Student: How does a nanobody grip a site made largely of loops, where greasy leucines and a proline lie among polar side chains and backbone groups that need hydrogen bonds? The target is leucine-rich repeat-containing protein 20.

Target sequence: MQRRMGEAVARVARRVNETVESQSDTLELNLEGNLLHCLPQELGSLLYLRTINLAHNKFQHFPEPLAAAPALESINLEGNEIAEVPTEALATMSSLRSLNLRANPVCPAVRLLVRPLVPFELLLSPEGNVPTA

Starting nanobody: EVQLAESGGGLVEPGGSLRLSCAASGRISSSWVLGWGRQAPGKQRELVATIDFDGGTNYVDSVKGRFTISRDNAKNTVYLQMNSLKPEDTAVYYCNALDILSRRGNGNSWGQGTQVTVSS

Backbone model:
Amino acid sequence: MQRRMGEAVARVARRVNETVESQSDTLELNLEGNLLHCLPQELGSLLYLRTINLAHNKFQHFPEPLAAAPALESINLEGNEIAEVPTEALATMSSLRSLNLRANPVCPAVRLLVRPLVPFELLLSPEGNVPTA
Amino acid sequence: EVQLAESGGGLVEPGGSLRLSCAASGRISSSWVLGWGRQAPGKQRELVATIDFDGGTNYVDSVKGRFTISRDNAKNTVYLQMNSLKPEDTAVYYCNALDILSRRGNGNSWGQGTQVTVSS
Repeated sequence: MQRRMGEAVARVARRVNETVESQSDTLELNLEGNLLHCLPQELGSLLYLRTINLAHNKFQHFPEPLAAAPALESINLEGNEIAEVPTEALATMSSLRSLNLRANPVCPAVRLLVRPLVPFELLLSPEGNVPTA
Repeated sequence: EVQLAESGGGLVEPGGSLRLSCAASGRISSSWVLGWGRQAPGKQRELVATIDFDGGTNYVDSVKGRFTISRDNAKNTVYLQMNSLKPEDTAVYYCNALDILSRRGNGNSWGQGTQVTVSS
């Protein structure tokens, strides 16, 4: 398989630029309520994306393409089906300031183990109100 | 830029079945999710079923087990098989295409709709 990394990056960059230029607010992406369970890998090429709203979808795992978005500061995953906090992926996200996982089936014991490990705001459902998976 | 054309709506008795079809034209890529939404009288339009580029499906609870979404990639067509229909399923059904990478405020494209009426 022949790799043409410079050309592939240029093609992805053009597609990302065309998408961003066609939107009125290029810093935020709202995908709430779309029955989504995965994201395309090309999301990481949205170089200026700061805020993404993925609330009330069908994600069962943290969407890994989010970790590749270099400027991402705020992620709303409220009301999904995510049971595990992805500490390894989150550690690579140096711009991240807030992750909302309220109304996800995150085990209360995980809450105690994870909060000291992250340098950003992690929002989880209060104990006793954790939805079942 | 995606054009969606629905067909297959109609009048059906409770417990009956219908199959909706939607032909999609234009450039569809792996970042697109196809689906069906519906708008009942006096209510807001809601998505009821989606199918992603890998064939993974999702449904709202009210139709799970009764509706089946499928796609034919060669024909660029999405289908909704609706079984065990109830009067509360009465709505205009819209084909939907979502470009996840769209940064416009209207990343969803919707068809013109096809009426489904479930009447005793």

Tutor: All structures and binding effects here are predictions rather than measurements. Numbering is sequential along each chain, not by an antibody scheme. Initially, the binder's CDR2 meets target L35 through C38, CDR1 touches target L36 and P40, and CDR3 reaches target L31, P40, L43 and their neighbours.

Student: With V33N in CDR1 and L98W in CDR3, does the binder hold more tightly?

Tutor: No, predicted binding is far weaker. Both original residues rest against target L36, and L98 also meets target L31 and N34. This candidate has no reliable pose. Added polarity or added bulk could be responsible.

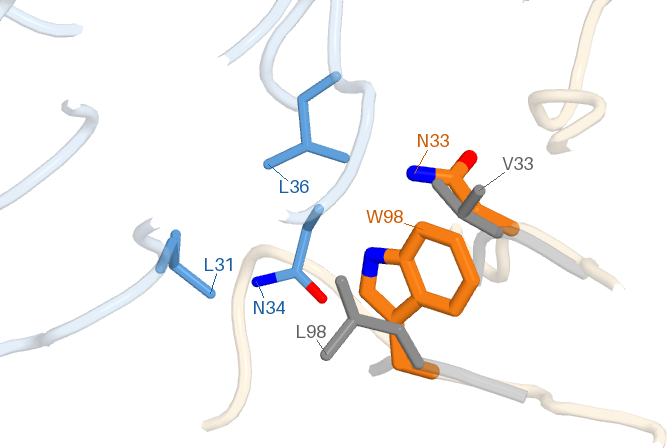
V33N and L98W overlaid on the earlier pose near target L31, N34 and L36, with old side chains gray, new ones orange and target residues blue. Only one of the repeated predictions is pictured each time, with dashes for its possible hydrogen bonds; the text follows the consensus of the predictions, so the two can differ.

Student: Would I regret ordering D52A, in CDR2?

Tutor: No, predicted binding improves greatly, making this the running best. D52 hydrogen-bonds to target H37. Alanine only grazes target H37 and C38, while binder D54 picks up a bond to the histidine. Perhaps stripping water from a carboxylate at 52 costs more than its hydrogen bond repays.

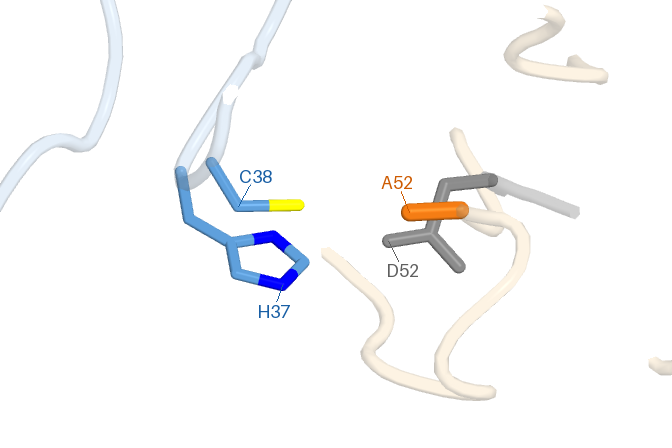
D52A beside target H37 and C38.

Student: After I100T and L101I in CDR3, does the binder attach better?

Tutor: No, it is expected to attach far less well. I100 lies against target L39 and P40, and L101 against target P40, E42, L43 and L46. No dependable pose remains. Threonine's polarity or isoleucine's different branching may spoil this largely hydrophobic fit.

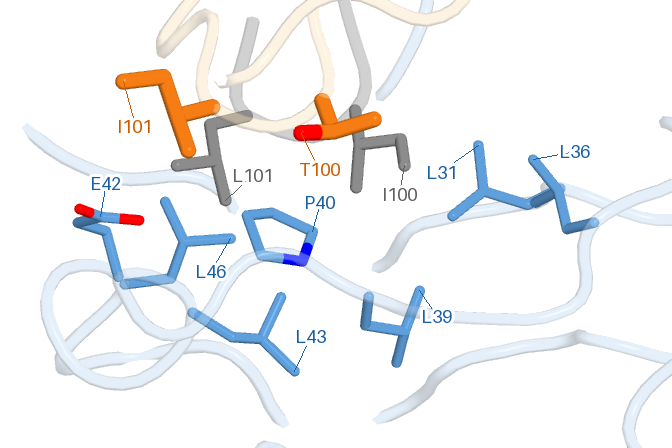
I100T and L101I overlaid near target L39, P40, L43 and L46.

Student: How do N58K and Y59N in CDR2, with G105S in CDR3, fare?

Tutor: Far worse in the prediction, with no settled pose. Binder N58 hydrogen-bonds to target H37 and the L35 backbone, and touches target K58, which a new lysine might repel. Y59 makes little contact and G105 none that lasts, though neither substitution can be cleared.

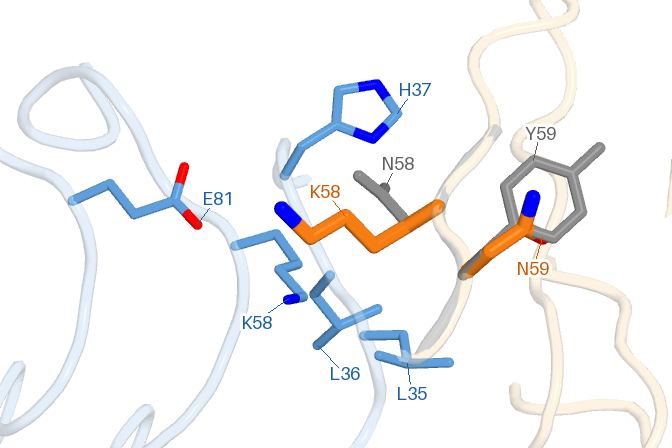
N58K and Y59N overlaid near target L35, H37 and K58.

Student: Does N58H with I100H bind more tightly than the running best?

Tutor: No, computed binding is much weaker, and the placement is uncertain. Histidine may fail to reproduce N58's hydrogen bonds, or be too polar to replace I100 against target L39 and P40.

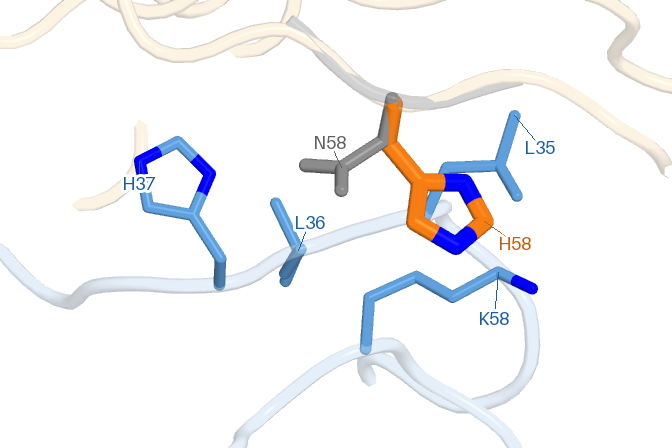
N58H overlaid near target L35, H37 and K58.

Student: Is D54E, in CDR2, a substitution I'd regret?

Tutor: Probably; predicted binding gets far worse, leaving no trustworthy pose. D54 hydrogen-bonds to target H37. Glutamate keeps the charge but adds a methylene, which suggests that reach or loop geometry matters here.

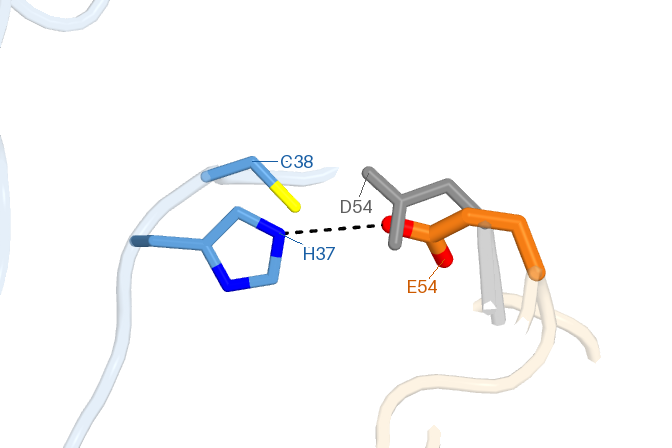
D54E beside target H37 and C38.

Student: Does L98V alone make the binder attach better?

Tutor: No, modelled attachment is far poorer. Leucine reaches target L31 and N34, whereas the valine candidate cannot be placed with confidence. A shorter side chain that branches near the backbone probably cannot fill the same space.

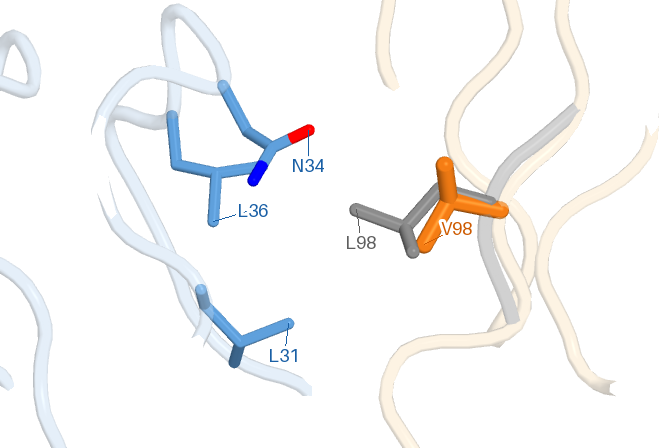
L98V overlaid near target L31, N34 and L36.

Student: How does S30Y in CDR1 with G107D in CDR3 fare?

Tutor: About equally, by prediction, so neither is kept. Tyrosine leans on target P40 and E42, which serine only brushes, and position 107 stays without steady contact. The pose shifts, and binder N106 gains hydrogen bonds to target N30 and N34. These extra contacts bring no clear benefit.

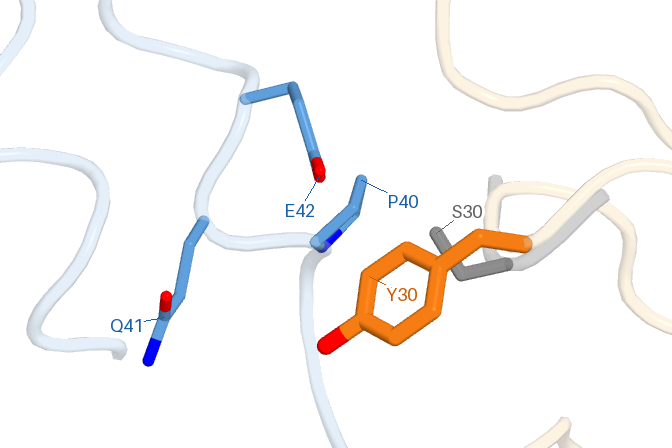
S30Y beside target P40, Q41 and E42.

Student: Is binding tighter with S31R, G56L and L101Y, one in each CDR?

Tutor: No, it is predicted to be far weaker, without a reliable pose. S31 touches target P40, G56 skims target H37, and L101 covers the patch around target L43. All three grow, so crowding is plausible, but I can't say where.

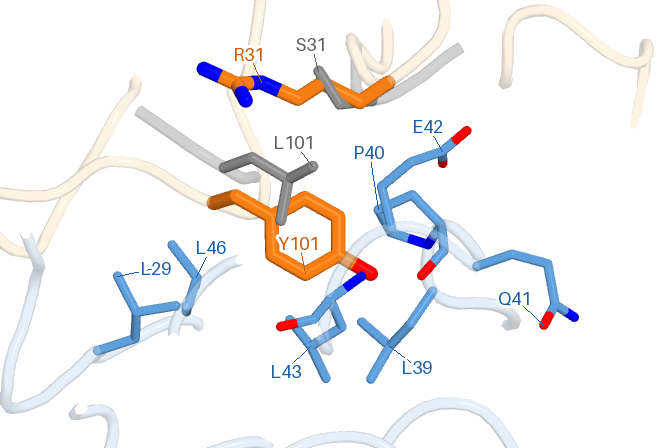
L101Y and S31R overlaid near target P40, E42, L43 and L46.

Student: Would I regret ordering S31F, I100E and G105A together?

Tutor: Probably; expected binding falls sharply and no convincing pose emerges. S31 and I100 both meet target P40, while G105 has no steady partner. A charge beside target L39 and P40 could be costly, although the bulky phenylalanine or a stiffer loop may contribute.

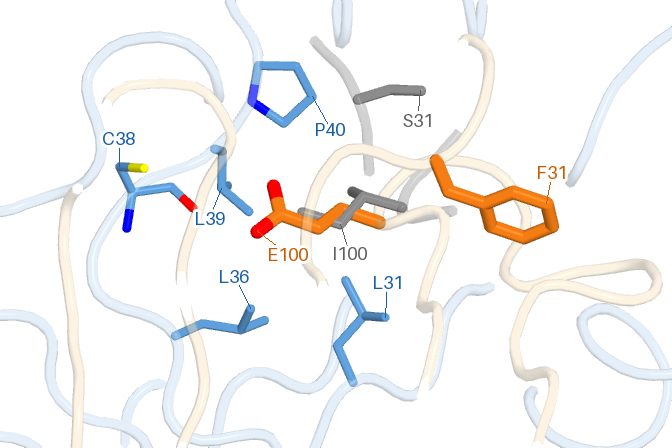
I100E and S31F overlaid near target L39 and P40.

Student: After V33I, I100L and G105N, is attachment better?

Tutor: No, the binder is predicted to attach less well. Position 33 keeps target L36, and 105 still has no stable contact. L100 keeps target P40 but trades L39 for L31 and L36. The pose shifts, binder R103 meets target T26, and D54 loses its bond to target H37. Even similar hydrophobic shapes may seat the binder differently.

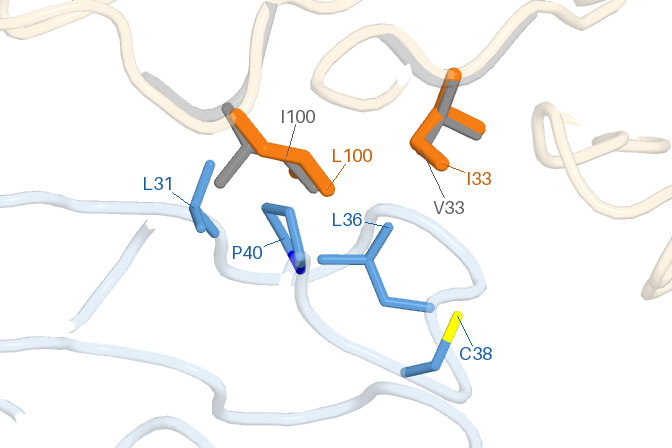
I100L and V33I beside target L31, L36 and P40.

Student: How does S31T fare by itself?

Tutor: About equally in the model, so the running best stands. Threonine sits against target P40 just as serine does, and its extra methyl apparently adds little.

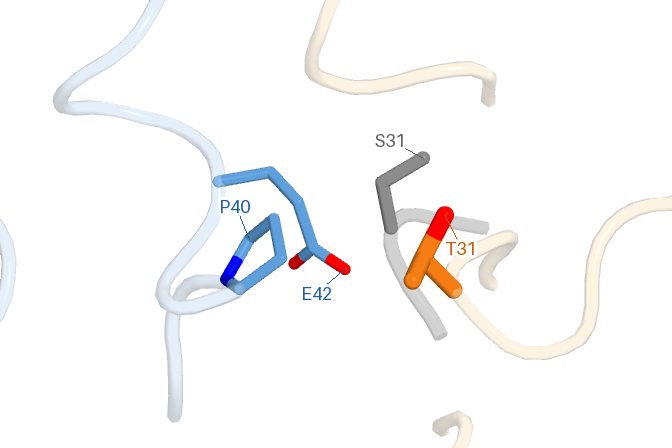
S31T beside target P40 and E42.

Student: Does R103K, in CDR3, tighten binding?

Tutor: No, predicted binding is essentially unchanged, and arginine stays. R103 bonds to the backbone of target S45 and touches target L46. Lysine instead touches target S22 and bonds through its own backbone to target T26. One set of contacts may compensate for the other.

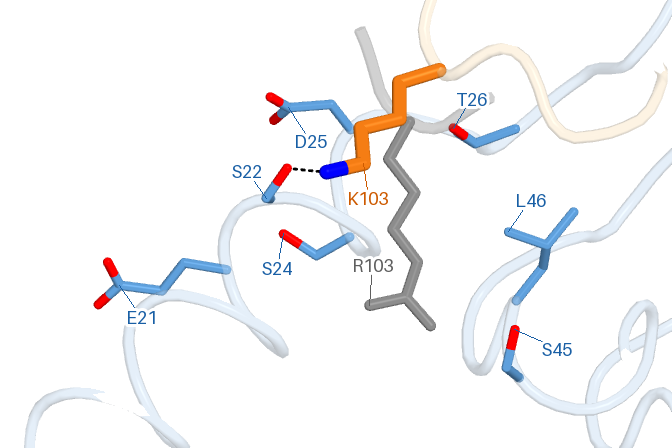
R103K with target S22, T26, S45 and L46.

Student: Would I regret G56S, N58D and R103I?

Tutor: Probably; computed binding is far worse, with no clear pose. Aspartate lacks the amide donor that N58 can offer the target L35 backbone, which is one plausible cause. But the candidate also replaces the glycine near target H37 and the arginine contacting target S45 and L46.

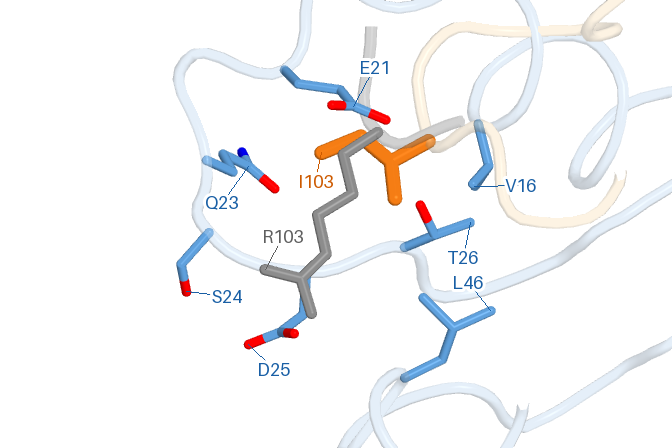
R103I overlaid near target T26 and L46.

Student: With A52Y in CDR2 and S102A in CDR3, does the binder attach better?

Tutor: Yes, it is predicted to attach better and becomes the running best. Where alanine hardly reaches, tyrosine lies against target L36, H37 and C38 and hydrogen-bonds to the backbone of the latter two. A102 bonds through its backbone to target T26, whereas S102 has no steady contact. In the shifted pose, binder N58 presses on target H37 and D54 loses its bond there. A ring tipped with a hydroxyl seems suited to this mixed surface, though either substitution could supply the gain.

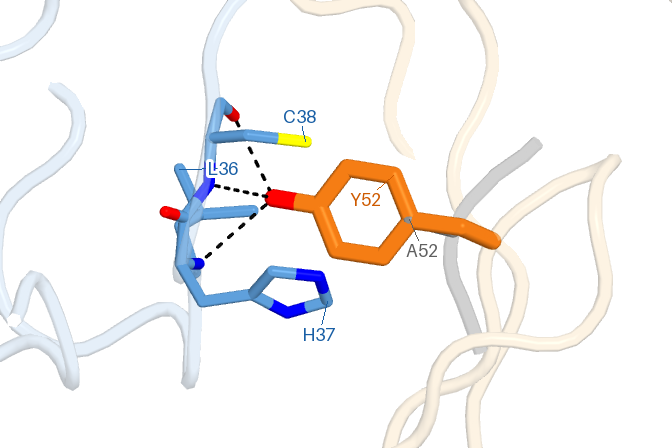
A52Y beside target L36, H37 and C38.

Student: How does Y52E fare against that?

Tutor: Far worse, by prediction. Glutamate touches only target H37, giving up the backbone bonds and the broader packing, and binder L98 loses target L31. Together with D52A, this suggests that position 52 tolerates negative charge poorly.

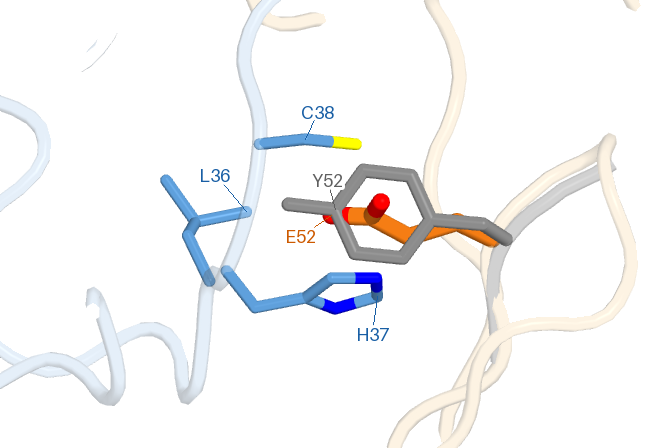
Y52E beside target L36, H37 and C38.

Student: Does S31T with the CDR3 substitutions R103A and N108G bind more tightly?

Tutor: Yes, predicted binding is tighter, giving a new running best. T31 keeps target P40 and adds E42. Position 103 leaves target T26, S45 and L46 to touch target L31, and both A103 and G105 form backbone-to-backbone hydrogen bonds with target N30. Position 108 gives up a faint contact with target N34. Binder I100 gains target L31, while L98 loses target L36. Since S31T alone is neutral in an earlier background, I suspect the smaller CDR3 residues let the loop settle closer, but nothing isolates that.

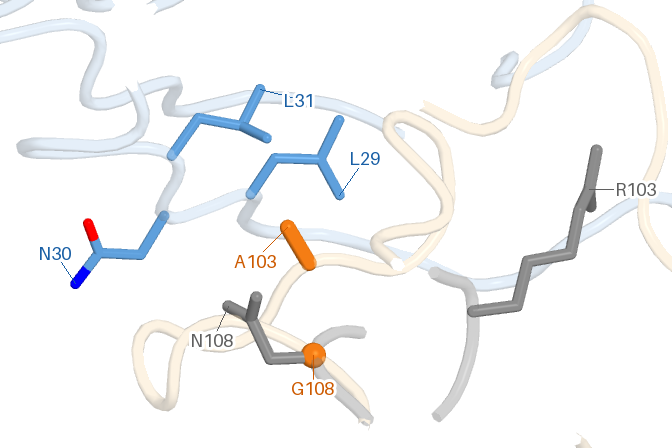
R103A and N108G with target L29, N30 and L31.

Student: Would I regret combining S30Y, I100L and the CDR2 substitution T50F?

Tutor: Probably; modelled binding gets far worse and the pose is unresolved. T50 touches target L35 and bonds to its backbone, and phenylalanine brings bulk without a hydroxyl. S30 only skims target E42, but I100 meets target L31 and P40, and I100L appears in another weaker candidate, so the blame may be shared.

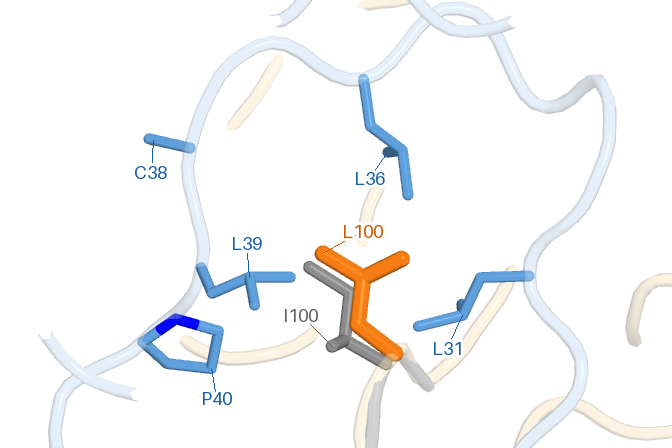
I100L overlaid near target L31, L36 and P40.

Student: Which design comes out best overall?

Tutor: The one carrying S31T, D52Y, S102A, R103A and N108G. It has a confidently modelled interface and is predicted to bind far better than the start.

Its sequence: EVQLAESGGGLVEPGGSLRLSCAASGRISSTWVLGWGRQAPGKQRELVATIYFDGGTNYVDSVKGRFTISRDNAKNTVYLQMNSLKPEDTAVYYCNALDILAARGNGGSWGQGTQVTVSS

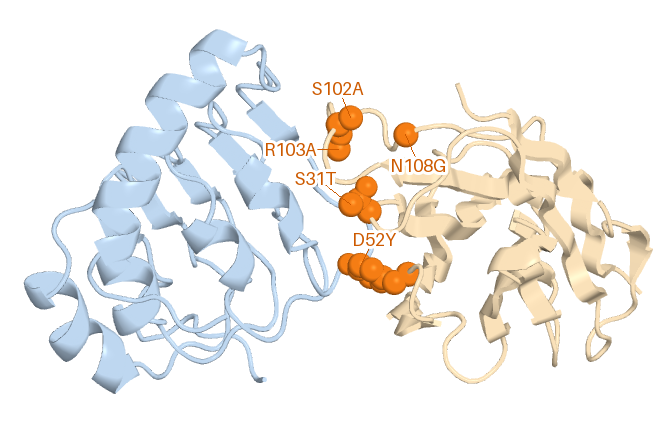
The final complex, with the target pale blue, the binder pale orange and side chains that differ from the start as orange spheres.

Student: So what does this target want from a binder?

Tutor: Against target L35 through C38, the predictions favor uncharged side chains that both pack and hydrogen-bond to backbone: binder T50, Y52 and N58. Around them, V33 covers target L36, and framework L47 and V60 cover target L35.

In CDR3 they favor well-fitted aliphatic residues, with L98 at target N34, I100 at target L31 and P40, and L101 at target P40, E42 and L43. Small residues at 102, 103 and 108 accompany backbone pairing with target N30. Many of these preferences rest on combined substitutions, so they remain inferences.

The clearest things to avoid are an acid at 52, valine at 98, and lengthening D54 while it bonds to target H37. More tentatively, the predictions disfavor polar residues at 100, bulk at 31 or 50, and replacing N58 or L101.